Biochemist: The target is human UPF0696 protein C11orf68, with this sequence: EDGFTAEHLAAEAMAADMDPWLVFDARTTPATELDAWLAKYPPSQVTRYGDPGSPNSEPVGWIAVYGQGYSPNSGDVQGLQAAWEALQTSGRPITPGTLRQLAITHHVLSGKWLMHLAPGFKLDHAWAGIARAVVEGQLQVAKVSPRAKEGGRQVICVYTDDFTDRLGVLEADSAIRAAGIKCLLTYKPDVYTYLGIYRANRWHLCPTLYESRFQLGGSARGSRVLDRANNVELT

The starting design is an 82-residue minibinder: SETIEVTVTEETSPEEVAEEIVKALEEGAEKVRLTAEGREAVERAFEAILEVAKRLGRKVTITFRIRYEDGKVKVTITISLE

Folding the sequences together gives this model.
């Protein structure tokens, strides 16, 4: 068996969520301090557990930037999880529409664009661009994983407040591209994360709603977005 | 080359517009261009496009542009078959 099951991934995510976060909060911190903060805590050097020589001496679960308009609201996650358990035993079909309706009913509407980058200058540069976009108001909230002991790619998550608002999700993609990001992006609603539904799941659900690929020229958007559920490509 | 123009409002039936678009494409239109102003109309335009994709039963590529003028969102969406 491999060492990466859905249960293992969920446990690692919970541990990171429970450890301290390094946060730049634009609601309480002047924007002029951002560049110094980014220089002090580049994600390629902030270690998950506070390794010697790193800028952090204690564990860091996530590095985050909160925009001026950030309003934390994860919705009724407990009610969502209870309804999900009931649905699984009901005999009713479980479809993407089912998940969408559960998310709406329980107000668990956030989602995120994800990008995966190797540690180093490219990651730190991308994060800095995203962080500036958040502080400047083009994006609302972003986080990046710290460097893991074993190495490997790190993830930047750029949140939107409502995955059912297609225009809002596409606006966030455009803002990411305007920050100079050219790598592949995938978009996942938080409802799938809270329910522990990953790519390999018994219901054959696809947690990735959109894929965004950089596209030079043509549209003002700078990207080509595939809506995976409806097989529509937006450029 | 023929481009069919459709204006979408918040009162527009996405299903009816989708029927018109599919018919136009099947009759040989090269492109269909939808315009929508305001977030509600934009949602209806996207609903119509998704219905077109469902009825065609194949991957559909659209080009869209978002503009903000005087506090209003304006979207132009172009559908073409490859």
């Amino acid at each position: 068996e491999d060492g990466f099951t859905a249960e293992h991934l969920a446990a690692e995510a919970m541990a990171a969520d429970m450890d301290p976060w390094l946060v730049f909060d634009a609601r309480t911190t002047p924007a002029t301090e951002l560049d110094a903060w980014l220089a002090k805590y580049p994600p390629s050097q902030v270690t998950r557990y506070g390794d010697p020589g790193s800028p952090n001496s204690e564990p860091v679960g996530w590095i985050a930037v909160y925009g001026q308009g950030y309003s934390p609201n994860s919705g009724d996650v407990q009610g969502l999880q209870a309804a999900w358990e009931a649905l699984q035993t009901s005999g009713r079909p479980i479809t993407p529409g089912t998940l969408r309706q559960l998310a709406i009913t329980h107000h668990v509407l956030s989602g995120k664009w994800l990008m995966h980058l190797a540690p180093g200058f490219k990651l730190d540069h991308a994060w800095a661009g995203i962080a500036r976009a958040v502080v400047e108001g083009q994006l609302q909230v972003a986080k990046v994983s710290p460097r893991a002991k074993e190495g490997g790619r790190q993830v930047i998550c750029v949140y939107t407040d409502d995955f059912t608002d297609r225009l809002g999700v596409l606006e966030a993609d455009s803002a990411i591209r305007a920050a100079g990001i050219k790598c592949l992006l995938t978009y996942k609603p938080d409802v799938y994360t809270y329910l522990g539904i990953y790519r390999a799941n018994r219901w054959h659900l696809c947690p990735t709603l959109y894929e965004s690929r950089f596209q030079l020229g043509g549209s003002a958007r700078g990207s080509r977005v595939l809506d995976r559920a409806n097989n529509v490509e937006l450029t | 080359s023929e481009t069919i123009e459709v204006t979408v409002t918040e009162e527009t039936s996405p299903e009816e517009v989708a029927e018109e678009i599919v018919k136009a494409l099947e009759e040989g239109a090269e492109k269909v261009r939808l315009t929508a102003e305001g977030r509600e109309a934009v949602e209806r335009a996207f609903e119509a496009i998704l219905e077109v994709a469902k009825r065609l039963g194949r991957k559909v590529t659209i080009t869209f542009r978002i503009r903000y003028e005087d506090g209003k969102v304006k979207v132009t969406i172009t559908i073409s078959l490859e």

How does it sit on the target?

Structural biologist: It has no settled position, so none of its contacts can be trusted. All the structures and binding changes we discuss are computed predictions, not laboratory measurements. Each mutant is made from the best design so far and compared with it.

Biochemist: The first mutant changes the binder from F to Q at position 46, R to N at position 58 and F to D at position 64. What happens?

Structural biologist: These sit in the second helix, a loop and the third strand, respectively. The modelled interface probably deteriorates, and the binder remains unplaced. Losing two aromatic side chains may remove useful hydrophobic surface, but the edits cannot be separated.

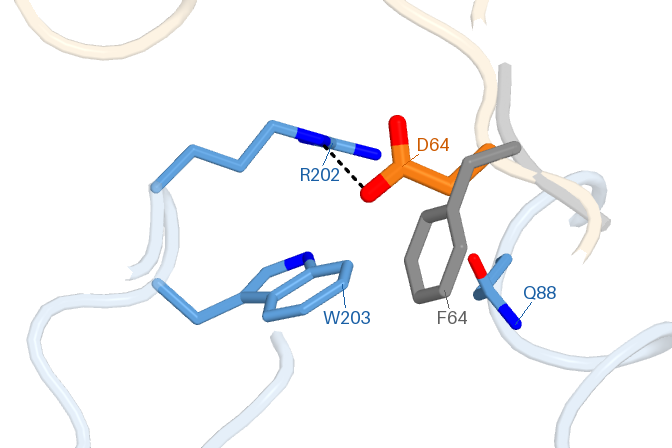
F to D at position 64 near target Q88, R202 and W203, with the old binder laid onto the new pose, the old side chain gray, the new one orange and target residues blue. Only one of the repeated predictions is pictured each time, with dashes for its possible hydrogen bonds; the description keeps to bonds found in a majority of the models.

Biochemist: What about R to P at position 39, L to A at position 50 and Y to E at position 68?

Structural biologist: The first two lie in the second helix and the last in the third strand, none with a reliable partner. This mutant is expected to be a weaker binder, again without a clear pose. Proline could disturb the helix, and alanine offers less packing than leucine.

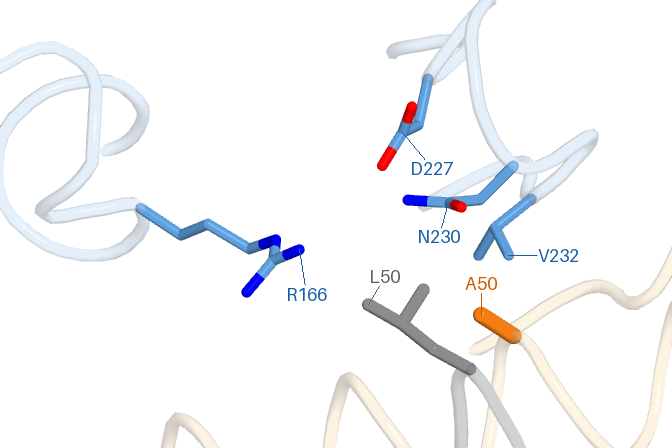
L to A at position 50, with target R166, D227, N230 and V232.

Biochemist: And F to W at position 46 alone?

Structural biologist: F46 has no dependable contact to start from. The modelled interface probably deteriorates. The binder is still unplaced with the larger ring, so contacts offer no explanation.

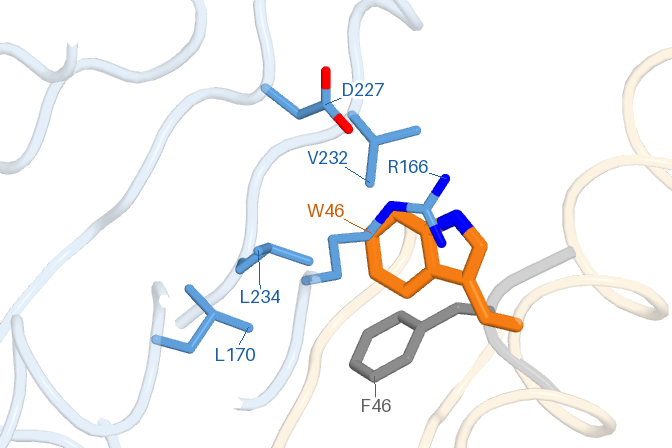
F to W at position 46, with target R166, L170, D227, V232 and L234.

Biochemist: How does F to I at position 64 fare?

Structural biologist: F64 likewise has no assignable partner. The mutant is expected to be a weaker binder, though with some doubt. Isoleucine generally suits a strand, but here it does not establish a pose.

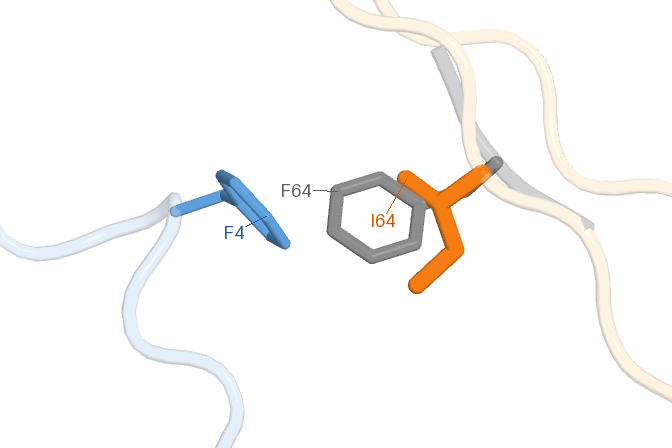
F to I at position 64 near target F4, with the old binder laid onto the new pose.

Biochemist: What does I to V at position 62 do?

Structural biologist: I62 is also in the third strand, with no reliable contact. The modelled interface improves greatly, and this becomes the best design so far. The backbone of V62 hydrogen-bonds to the backbones of target E233 and T235, and the residue rests against target L234. Valine is one carbon smaller, which may let the binder's strand come close enough to pair with the target's.

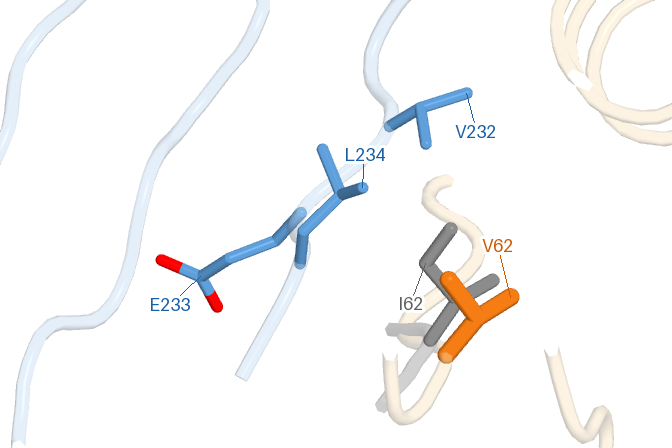
I to V at position 62, with target V232, E233 and L234.

Biochemist: Next door, what about T to V at position 63?

Structural biologist: T63 only grazes target T235. The modelled interface deteriorates sharply, and the binder loses its defined pose. Valine has nearly threonine's shape but lacks the hydroxyl, suggesting that a polar group matters here.

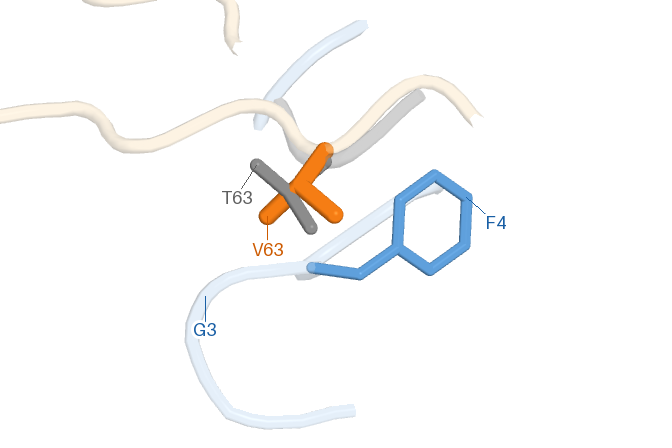
T to V at position 63 near target G3 and F4, with the old binder laid onto the new pose.

Biochemist: Suppose we combine F to I at position 64, V to T at position 75 and I to Y at position 77?

Structural biologist: F64 lies against target L170 and L234 and shares a backbone hydrogen bond with T235. In the binder's fourth strand, V75 brushes target L167, while I77 has no lasting contact. The result is expected to be a weaker binder. I64 keeps the backbone bond but meets target R221 instead of the leucines, and neither T75 nor Y77 engages the target. Binder Y68 gains target E171, but binder V42 loses target L167. Reduced hydrophobic packing may be the cost.

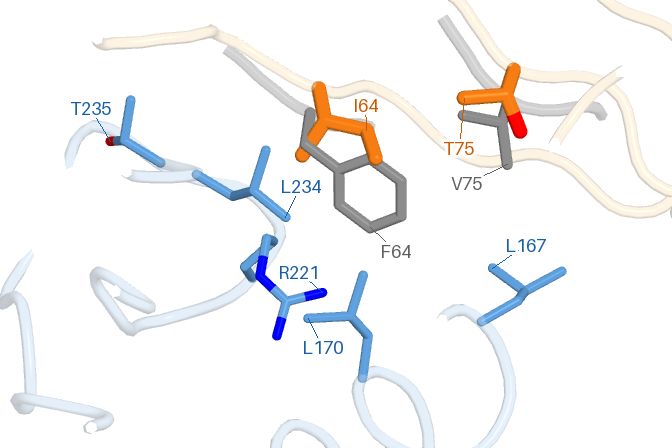
F to I at position 64 and V to T at position 75, with target L167, L170, R221 and L234.

Biochemist: And L to I at position 50, V to I at position 60, F to I at position 64 and I to Y at position 77?

Structural biologist: L50 touches target N230 and V232, and V60 pairs its backbone with target N231 and E233. F64 and I77 start as before. The modelled interface improves slightly, so all four edits carry forward. I60 and I64 preserve the backbone bonds, I64 touches target L234, and I50 retains target N230, while binder F46 picks up target V232. The helix and strand may fit a little better together, but no single edit can take the credit.

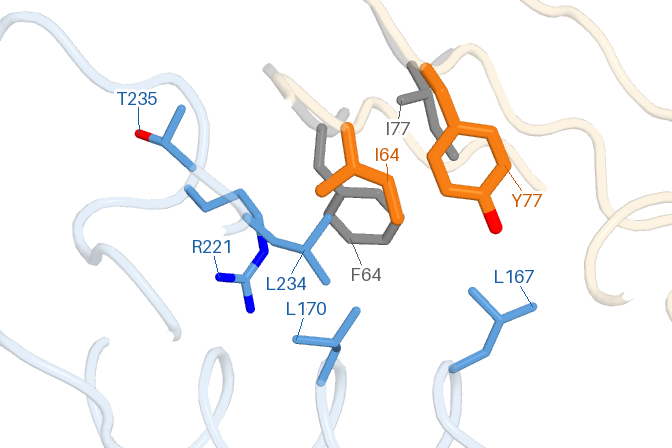
F to I at position 64 and I to Y at position 77, with target L167, L170, R221 and L234.

Biochemist: What comes of F to W at position 46 with I to K at position 66?

Structural biologist: F46 now nestles against target R166, V232 and L234, and I66, in the third strand, against target L167. The modelled interface deteriorates. K66 forms a salt bridge with target D165, but binder R39 and E43 lose theirs with target D165 and R166, and W46 misses target V232. The new charge pair may not repay those losses.

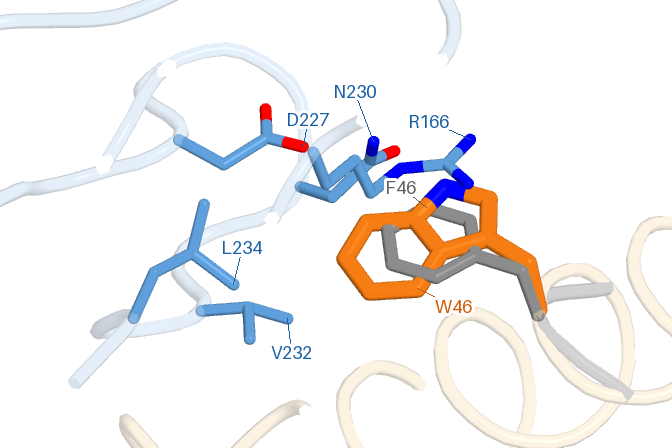
F to W at position 46 near target R166, V232 and L234, with the old binder laid onto the new pose.

Biochemist: What if V to I at position 42 joins those two edits?

Structural biologist: V42, in the second helix, leans on target L167, as I66 does. This mutant is expected to be a weaker binder than the best design so far. I42 has no steady partner, K66 lies against target L167, and W46 again misses target V232. Binder I60 also loses its backbone bond to target N231, so poorer strand pairing may contribute.

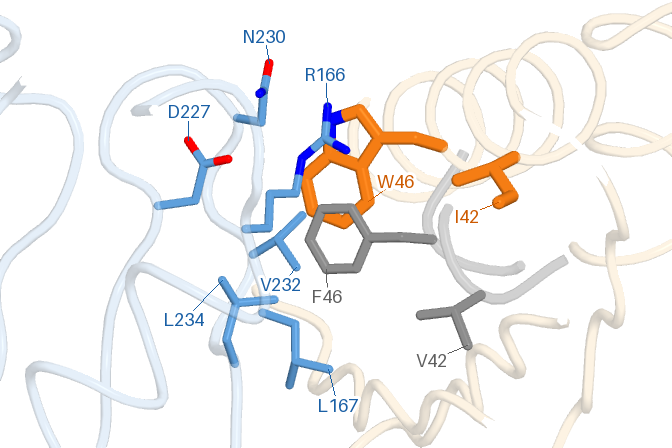
F to W at position 46 and V to I at position 42, with target R166, L167, V232 and L234.

Biochemist: How about E to D at position 43 and I to T at position 60?

Structural biologist: From the second helix, E43 makes a salt bridge with target R166, while I60 pairs with target N231 and E233. The modelled interface deteriorates. T60 keeps the backbone bonds, but D43 has no stable contact. Aspartate may be too short to reach the arginine, although the more polar threonine could also play a part.

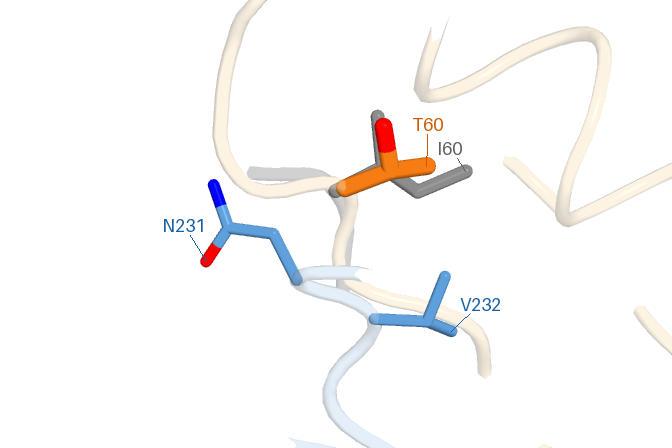
I to T at position 60, with target N231 and V232.

Biochemist: And F to W at position 46 with K to R at position 59?

Structural biologist: F46 touches target R166, V232 and L234. K59, in the loop before the third strand, touches target N231 and forms a salt bridge with target E233. This one is expected to be a stronger binder, and both edits stay. W46 keeps the old ring's partners and adds target D227. R59 gives up the salt bridge but hydrogen-bonds to target N231 and reaches L226. Since earlier tryptophan mutants fare worse, any benefit from the larger ring seems to depend on the accompanying residues.

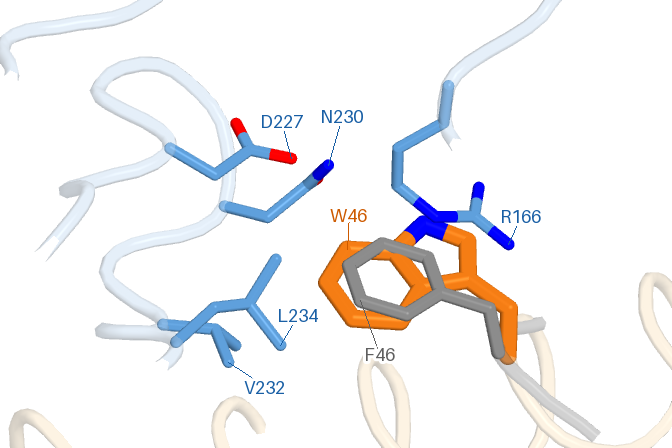
F to W at position 46, with target R166, D227, V232 and L234.

Biochemist: What does V to I at position 42 do by itself?

Structural biologist: V42 now only skims target R166 and L167. The modelled interface is essentially unchanged, so the edit is not kept. I42 sits more fully against target L167, but that apparently adds little.

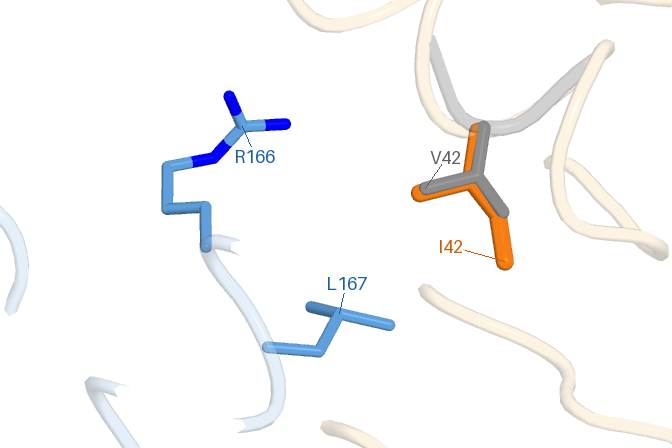
V to I at position 42, with target R166 and L167.

Biochemist: And Y to T at position 68?

Structural biologist: Y68 lies against target E171 and hydrogen-bonds to it. The mutant is expected to be a weaker binder. T68 makes no lasting contact, probably because it is too short. The losses extend further, as binder R39 parts from target D165, W46 from target D227 and I66 from target L167.

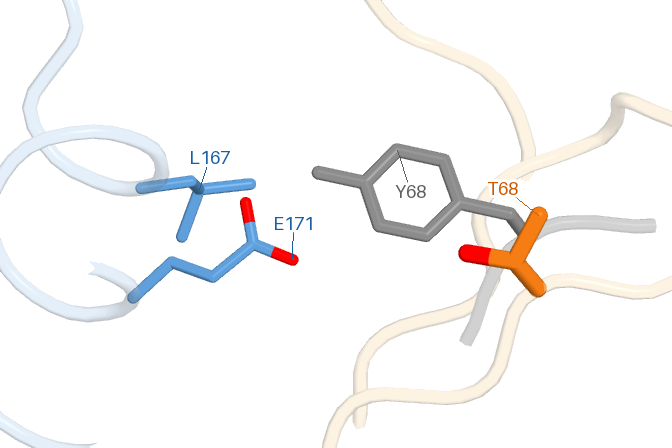
Y to T at position 68, with target L167 and E171.

Biochemist: Take V to I at position 42, R to T at position 59 and I to K at position 66. What follows?

Structural biologist: Beforehand, V42 skims target R166 and L167, R59 engages target L226 and N231, and I66 touches target L167. The modelled interface improves slightly, and all three carry forward. I42 has no steady contact, T59 retains target N231, and K66 bridges to target D165. Binder R39 moves from there to target D162 and T164, while binder E43 gains a salt bridge with target R100. Unlike in the earlier K66 mutants, R39 finds another acidic partner, which may explain the difference.

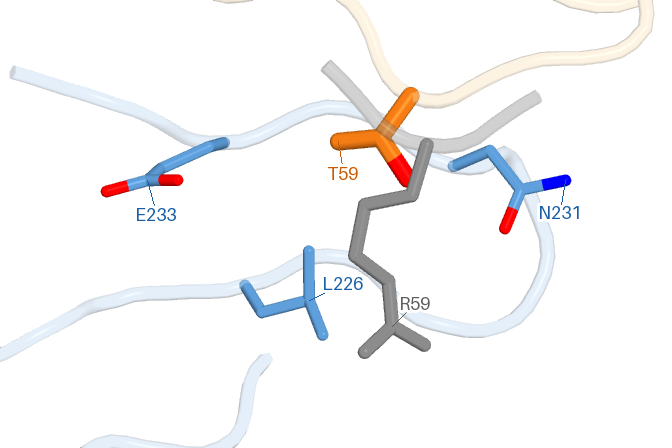
R to T at position 59, with target L226, N231 and E233.

Biochemist: What about T to K at position 59, R to E at position 65 and Y to T at position 68?

Structural biologist: T59 touches target N231, R65 in the third strand grazes target L167, and Y68 no longer has a steady partner. This is expected to be a slightly stronger binder, and it becomes the best design so far. K59 keeps target N231 and restores the salt bridge with E233, despite the target's positive R224 nearby. E65 still only grazes target L167, and T68 stays free. Removing tyrosine plausibly costs less now that its contact is already gone.

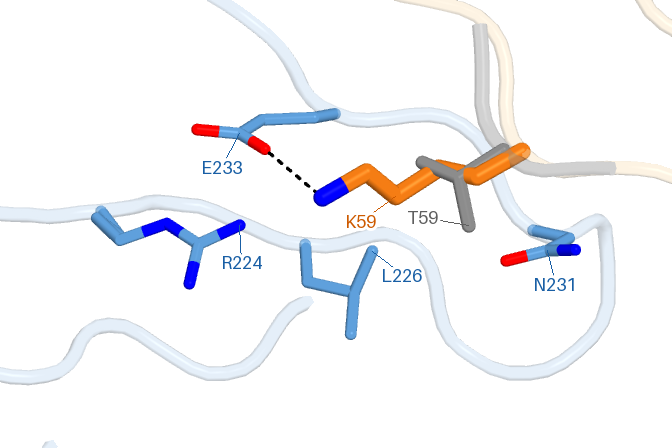
T to K at position 59, with target R224, L226, N231 and E233.

Biochemist: How does R to V at position 39 fare?

Structural biologist: R39 lies along target I104, forms a salt bridge with D162 and hydrogen-bonds to T164. The modelled interface deteriorates greatly. V39 keeps none of these contacts, and binder E47 loses its salt bridge with target R100. The site appears to need the reach and charge that valine lacks.

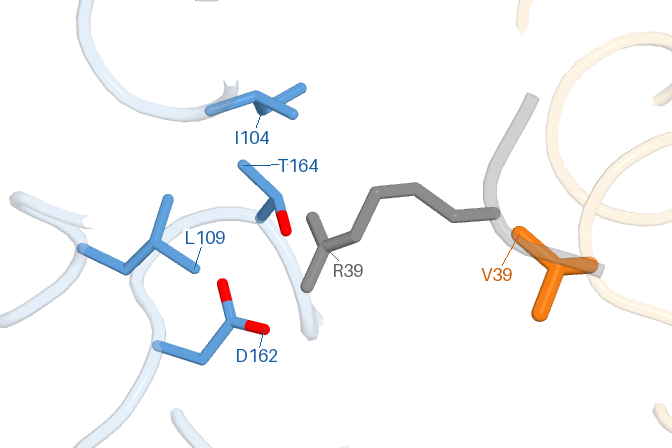
R to V at position 39, with target I104, L109, D162 and T164.

Biochemist: And A to L at position 53?

Structural biologist: A53, in the second helix, lightly touches target N230, N231 and V232. The mutant is expected to be a much weaker binder. L53 only brushes target N230 and V232, while farther along the helix R39 loses target I104 and E43 loses target R100 and T164. The extra bulk may shift the helix away from those partners.

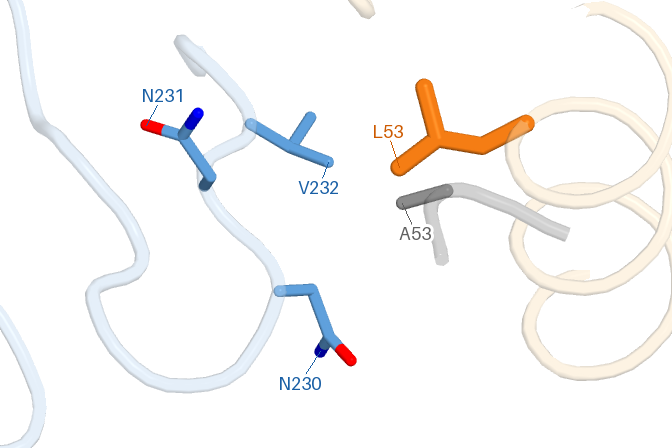
A to L at position 53, with target N230, N231 and V232.

Biochemist: Which design is best overall?

Structural biologist: The one that adds K59, E65 and T68 to the edits already kept. It is expected to be a far stronger binder than the start, with a confidently predicted interface. Its sequence is: SETIEVTVTEETSPEEVAEEIVKALEEGAEKVRLTAEGREAIERAWEAIIEVAKRLGRKITVTIEKRTEDGKVKVTYTISLE

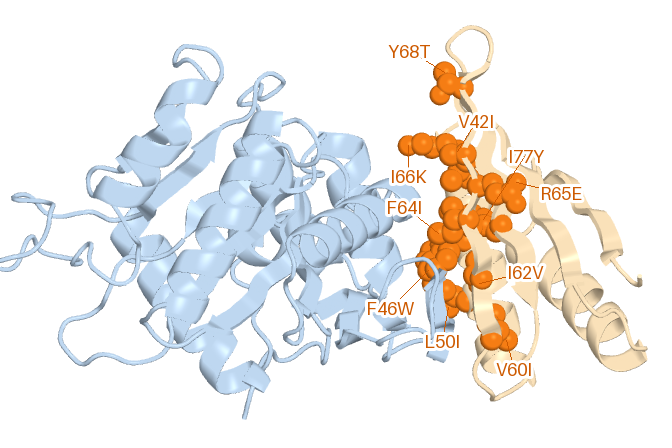
The whole final complex, with the target pale blue, the binder pale orange and side chains that differ from the start as orange spheres.

Biochemist: So what does this target want from a binder?

Structural biologist: The predictions favor a strand that pairs with the target's backbone at N231, E233 and T235, through binder positions 60 and 62. They prefer valine to isoleucine at 62, and threonine at 63, which ends up hydrogen-bonded to target T235. Hydrophobic side chains sit alongside: W46 against target R166 and L234, I50 against target N230, and I64 against target R166 and L167.

Around these, they favor long charged side chains: R39 for target D162, E43 for target R100 and R166, E47 for target R100, K59 for target E233 and K66 for target D165. Binder Y77 adds a hydrogen bond to target R166. The binder's W46, I64, K66, T68 and Y77 are favored only in certain combinations, so each needs judging in context.

The predictions argue against bulk at position 53, losing the hydroxyl at 63, a short nonpolar residue at 39 and, less certainly, a shorter acid at 43.